The target was a bacterial ribbon-helix-helix domain-containing protein.

Target sequence: MCEIYSSTPPAEYEQITRSVRINGVVSSIRLERRFWNILDELAAAEKTSTGKFISTLHNEAYILHGEISNFASLLRVVCTTYLVNR

Starting binder sequence: MSMESFKHDLRVAAEALRKLMGVEVEDAEEKIRKIIKEMSPEEKESLKRWASNPEIREAFKEVDGGKYAQFVDLMLEIVKEMQ

The predicted pose of the binder on its target:
Amino acid sequence: MCEIYSSTPPAEYEQITRSVRINGVVSSIRLERRFWNILDELAAAEKTSTGKFISTLHNEAYILHGEISNFASLLRVVCTTYLVNR
Amino acid sequence: MSMESFKHDLRVAAEALRKLMGVEVEDAEEKIRKIIKEMSPEEKESLKRWASNPEIREAFKEVDGGKYAQFVDLMLEIVKEMQ
């Protein structure tokens, strides 16, 4: 008999770093796997790639505020707003 | 989904959380009350809809030790009180 005891945290909260090209510059973005999955779903719903969606969002946020502090936090809010509106 | 409706809802939630950046959970209630007090009825409804979706709390559960999930819970509580 094999008893497998696991206390591994859910994989959805594992932080994943993905590279995204924004205005010709490669940026590394670190987000929980769950948020990457939501971003992938949102980009697919908008019929674009995740990288392109993120780049567009970055540019729109910069135009509105002149700076972007904590872009990962903005992405999380985008994901959660999508969840509410889908 | 209307793009204008999405952008409005996004702006409401994003601004609320931005104003809570650096705030400790122990100080959050007073700050959240001030933030919500300045909202229009439409903005309060948007925030309530956002905060009441159980997927939101779950999505923030592990962010910053659960701090943002607690902010979401407090936002929902307070916006309901102020209606």

All structures and changes in binding described here were predicted, not measured.

## Variant 1

Phe6→Leu + Phe60→Val made for a far worse predicted binder. In the starting design, Phe6 in binder helix 1 lay against target Thr81 and Tyr82, and Phe60 in helix 4 against target Arg76 and Thr80. The variant could not be placed reliably, perhaps because smaller side chains left one or both sites underfilled.

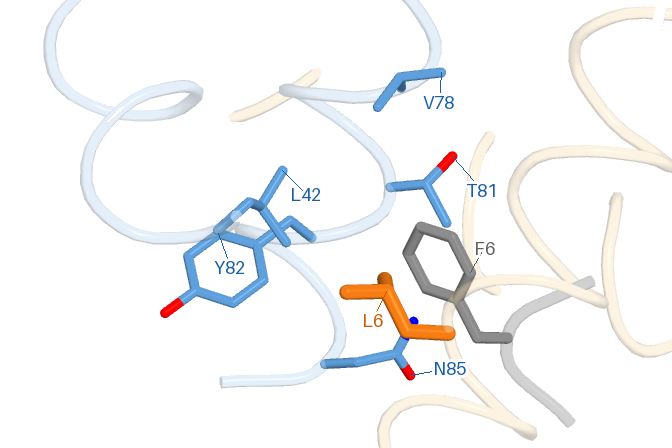
Phe6→Leu near target Thr81 and Tyr82, with the old side chain gray, the new one orange and target residues blue. Only one of the repeated predictions is pictured each time, with dashes for its possible hydrogen bonds; the text follows the consensus of the predictions, so the two can differ.

## Variant 2

The expected effect of Met1→Asn + Ile56→Val on affinity was strongly beneficial. Asn1 gave up methionine's contacts with target Tyr82 and Asn85, while Val56 in helix 4 kept target Thr80 but lost Val84. These losses did not explain the gain. Both mutations were carried forward in the working design.

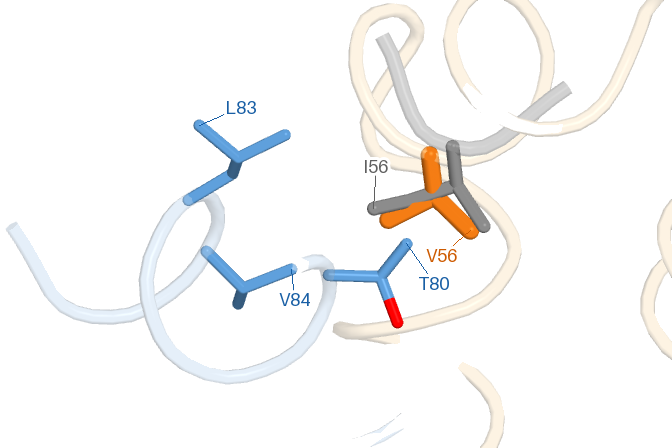
Ile56→Val beside target Thr80, Leu83 and Val84.

## Variant 3

With Asp9→Ser + Trp50→Ser, the modelled complex seemed far more loosely bound. Binder Asp9 had hydrogen-bonded to target Asn85, and Trp50 in helix 3 had covered target Thr80 and Val84 while hydrogen-bonding to the threonine. No dependable binding mode emerged, plausibly because serine could not replace the broad indole ring.

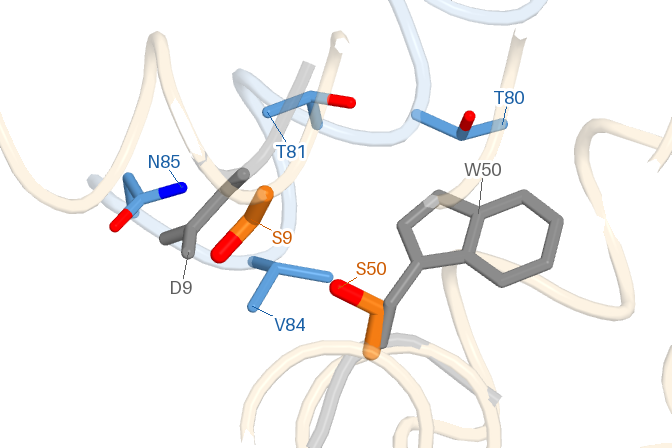
Asp9→Ser + Trp50→Ser laid onto the earlier pose, near target Thr80, Val84 and Asn85.

## Variant 4

Phe6→Asn + Trp50→Leu gave a far poorer predicted binder. The mutations removed the rings facing target Thr81 and Tyr82 and target Thr80 and Val84, respectively, and the binder's placement became uncertain. Polar asparagine probably suited its site poorly, and leucine could not supply tryptophan's hydrogen bond.

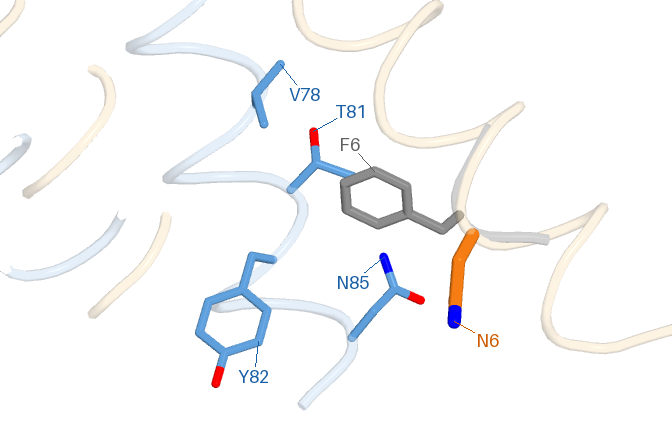
Phe6→Asn laid onto the earlier pose, near target Thr81 and Tyr82.

## Variant 5

Phe6→Met + Asp9→Glu was detrimental to computed affinity. Neither new side chain held a steady contact, so their links to target Thr81, Tyr82 and Asn85 disappeared. The binder shifted, its Trp50 losing packing and its Glu58 gaining a salt bridge to target Arg34. Flexible methionine may have been a poor substitute for a flat ring.

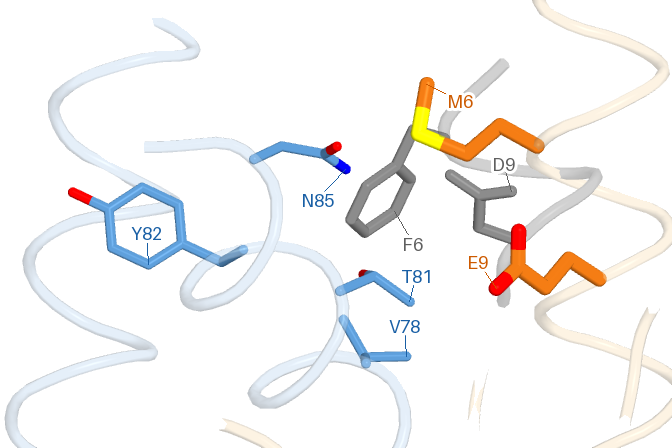
Phe6→Met + Asp9→Glu beside target Thr81, Tyr82 and Asn85.

## Variant 6

With Phe6→Val + Glu55→Ala, the complex was predicted to be much looser. Val6 reached target Thr81 but no longer Tyr82. In helix 4, Ala55 only grazed target Leu83 and lacked glutamate's salt bridge to target Arg86. Binder Asp9 also lost its hydrogen bond and Trp50 its packing, suggesting a wider disturbance.

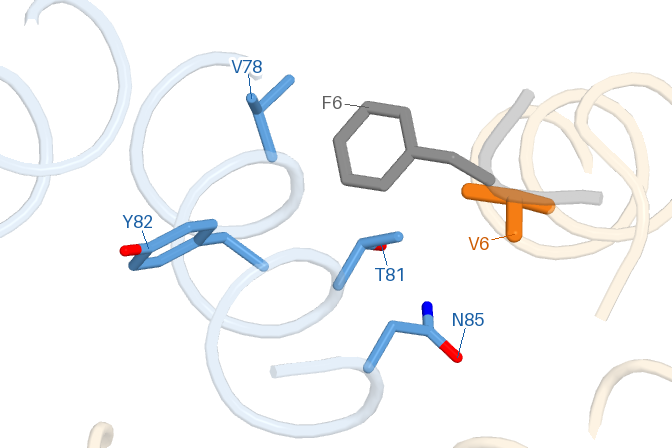
Phe6→Val beside target Thr81, Tyr82 and Asn85.

## Variant 7

Glu55→Thr + Glu58→Met produced a far worse binder in the prediction. Replacing these helix 4 glutamates removed the salt bridge to target Arg86 and a backbone hydrogen bond to target Tyr13. New contacts elsewhere, including binder Tyr68 with target Asn70, evidently did not compensate. As in variant 6, losing the charge at position 55 may have contributed.

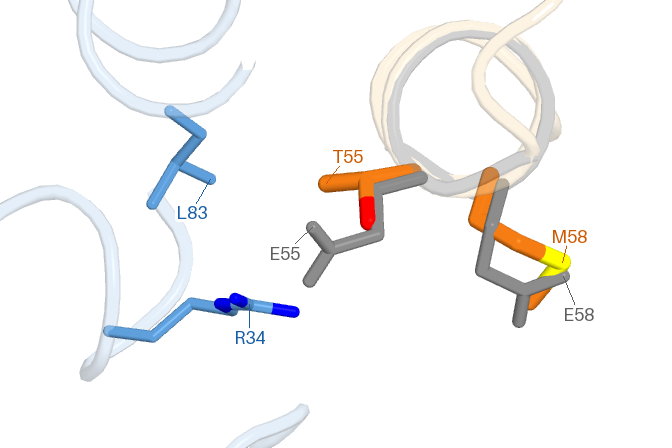
Glu55→Thr + Glu58→Met near target Arg34 and Leu83, with the old binder laid onto the new pose.

## Variant 8

The expected effect of Ala51→Leu + Phe60→Tyr on affinity was severely detrimental. Ala51 in binder helix 3 had made no lasting target contact, whereas Phe60 had rested against target Phe35, Arg76 and Thr80. Without a trustworthy structure, the effects of leucine's bulk and tyrosine's hydroxyl could not be separated.

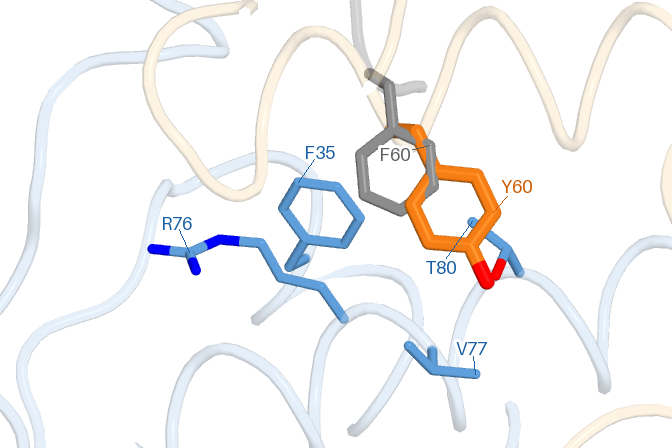
Phe60→Tyr laid onto the earlier pose, near target Phe35, Arg76 and Thr80.

## Variant 9

With Phe60→Tyr + Glu62→Gly, the modelled complex seemed more tightly bound. Tyr60 preserved the ring's contacts, while Gly62 largely gave up glutamate's packing against target Pro10 and Tyr13. Binder Leu10, Leu17 and Glu58 gained contacts with target Thr81, Val77 and Tyr13, respectively, suggesting closer seating. Tyrosine's acceptance here made Ala51→Leu the likelier problem in variant 8. Tyr60 and Gly62 both entered the working design.

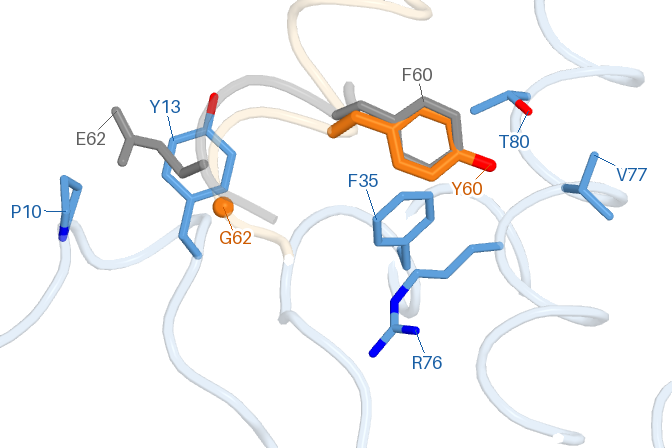
Phe60→Tyr + Glu62→Gly beside target Pro10, Tyr13, Phe35 and Arg76.

## Variant 10

Asp9→Leu + Glu58→Arg left predicted binding essentially unchanged. Leu9 exchanged the hydrogen bond to target Asn85 for packing against Thr81 and Val84. Arg58 turned a repulsion with target Glu12 into a salt bridge but brought positive charge near target Arg34, so gains and losses may have cancelled. Neither mutation was kept.

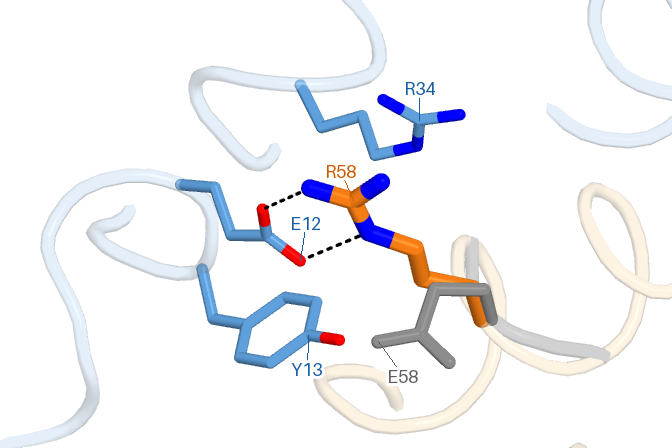
Glu58→Arg beside target Glu12, Tyr13 and Arg34.

## Variant 11

Leu10→Ser + Lys61→Leu sharply reduced computed affinity. Leu10 in binder helix 1 had nestled against target Val77, Val78 and Thr81, and Lys61 in helix 4 against target Tyr13. No convincing complex was obtained, possibly because small, polar serine left the valine patch uncovered.

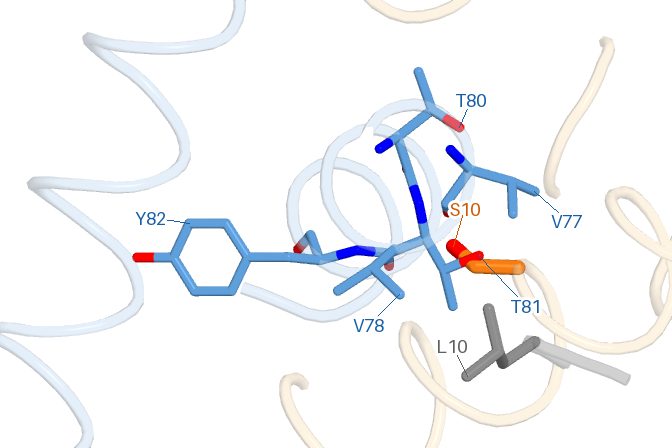
Leu10→Ser laid onto the earlier pose, near target Val77, Val78 and Thr81.

## Variant 12

With Trp50→Ile + Val63→Phe, the predicted complex seemed more loosely bound. Ile50 retained target Val84 but lost both packing and hydrogen bonding with Thr80. In a binder loop, Phe63 stayed against target Arg76 and traded Phe35 for Glu32. Either the missing indole or the ring's charged neighbour could have been costly.

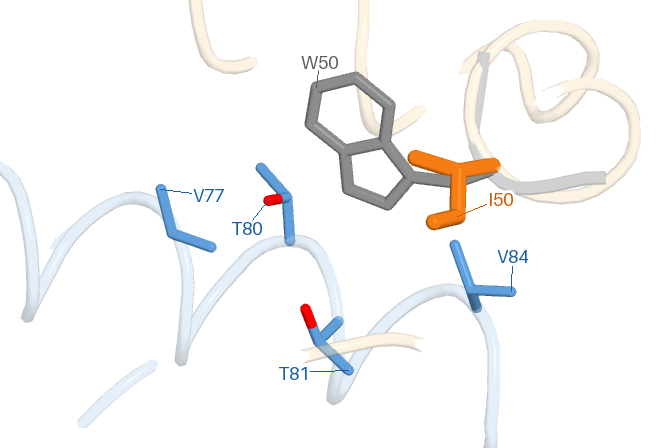
Trp50→Ile beside target Thr80 and Val84.

## Variant 13

Asp9→Thr + Leu10→Phe made for a binder of about the same expected strength. Thr9 touched target Thr81 instead of bonding to Asn85. Phe10 kept leucine's partners and reached target Leu74, although binder Leu17 lost target Val77. The hydrophobic patch apparently accommodated a larger residue, but the working design was retained.

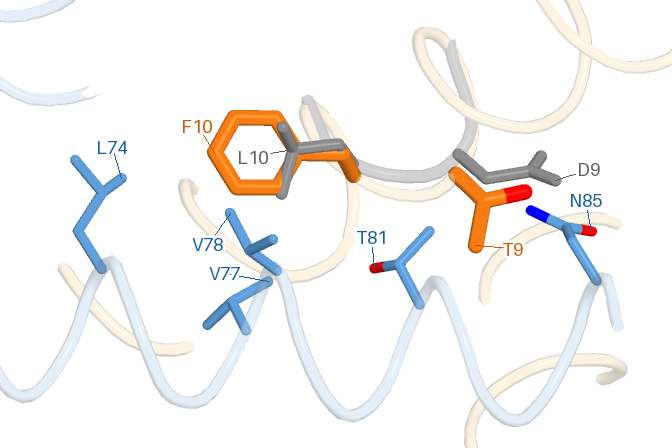
Asp9→Thr + Leu10→Phe beside target Leu74, Val77, Thr81 and Asn85.

## Variant 14

Little effect on affinity was expected from Glu58→His + Lys61→Leu. His58 hydrogen-bonded to target Glu12 and Tyr13, and Leu61 lay against that tyrosine as lysine had, suggesting that a hydrocarbon chain sufficed. This tolerance pointed to Leu10→Ser as the main liability in variant 11. The mutations were not adopted.

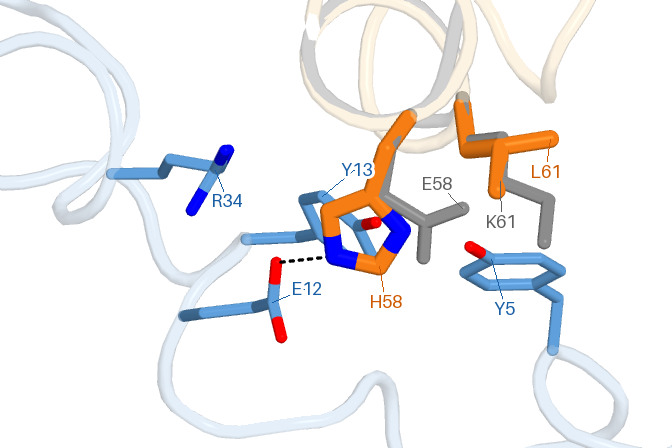
Glu58→His + Lys61→Leu beside target Glu12, Tyr13 and Arg34.

## Variant 15

With Trp50→Ile + Ala59→Leu, the modelled complex was less tightly bound. Leu59 in helix 4 extended beyond target Phe35 to Arg34, Ile38 and Thr80, but Ile50 again lacked tryptophan's hold on Thr80. The parallel with variant 12 implicated position 50, although it was never changed alone.

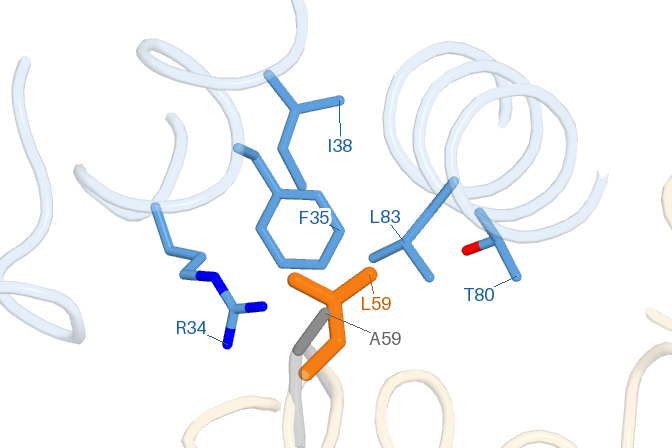
Ala59→Leu beside target Arg34, Phe35, Ile38 and Thr80.

## Variant 16

Asp9→Glu + Tyr60→Trp yielded a binder of similar predicted affinity. Glu9 preserved the hydrogen bond to target Asn85, which suggested that Phe6→Met had driven the decline in variant 5. Trp60 kept target Arg76 and Thr80 and exchanged Phe35 for Val77, consistent with a site accepting different aromatic rings. The working design stayed as it was.

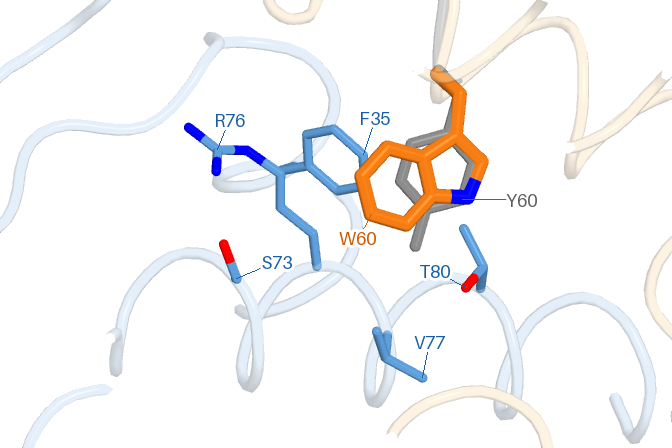
Tyr60→Trp beside target Phe35, Arg76, Val77 and Thr80.

## The final design

The best design was variant 9, which carried Met1→Asn + Ile56→Val + Phe60→Tyr + Glu62→Gly and was predicted to bind far better than the start.

Final sequence: NSMESFKHDLRVAAEALRKLMGVEVEDAEEKIRKIIKEMSPEEKESLKRWASNPEVREAYKGVDGGKYAQFVDLMLEIVKEMQ

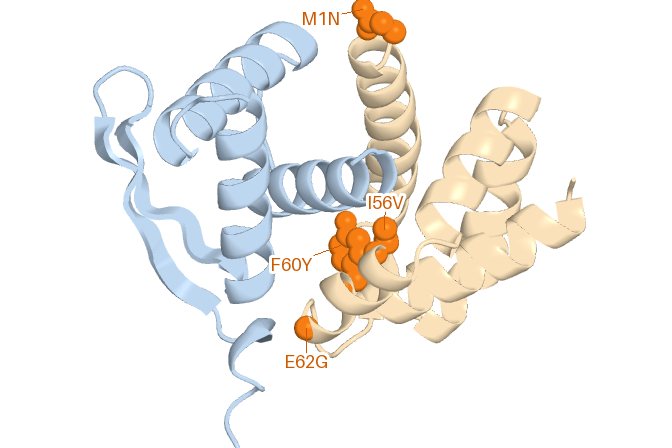
The final complex, with the target pale blue, the binder pale orange and side chains that differ from the start as orange spheres.

The predictions favored a binder that covered the target helix from Arg76 to Asn85 with large hydrophobic side chains. On the binder, this meant phenylalanine at position 6, leucine or phenylalanine at 10, an aromatic ring at 60, and tryptophan at 50, which could both cover target Thr80 and hydrogen-bond to it. Glutamate at 55, paired with target Arg86, also appeared valuable. Binder Asn1, Val56 and Gly62 accompanied the gains, but because mutations came in pairs, individual preferences remained inferences.

Binder positions 9, 58 and 61 tolerated varied chemistry when their contacts were kept or replaced. The predictions argued against smaller, non-aromatic residues at 6, 50 or 60, a small polar residue at 10, loss of the negative charge at 55 and, more tentatively, added bulk at 51.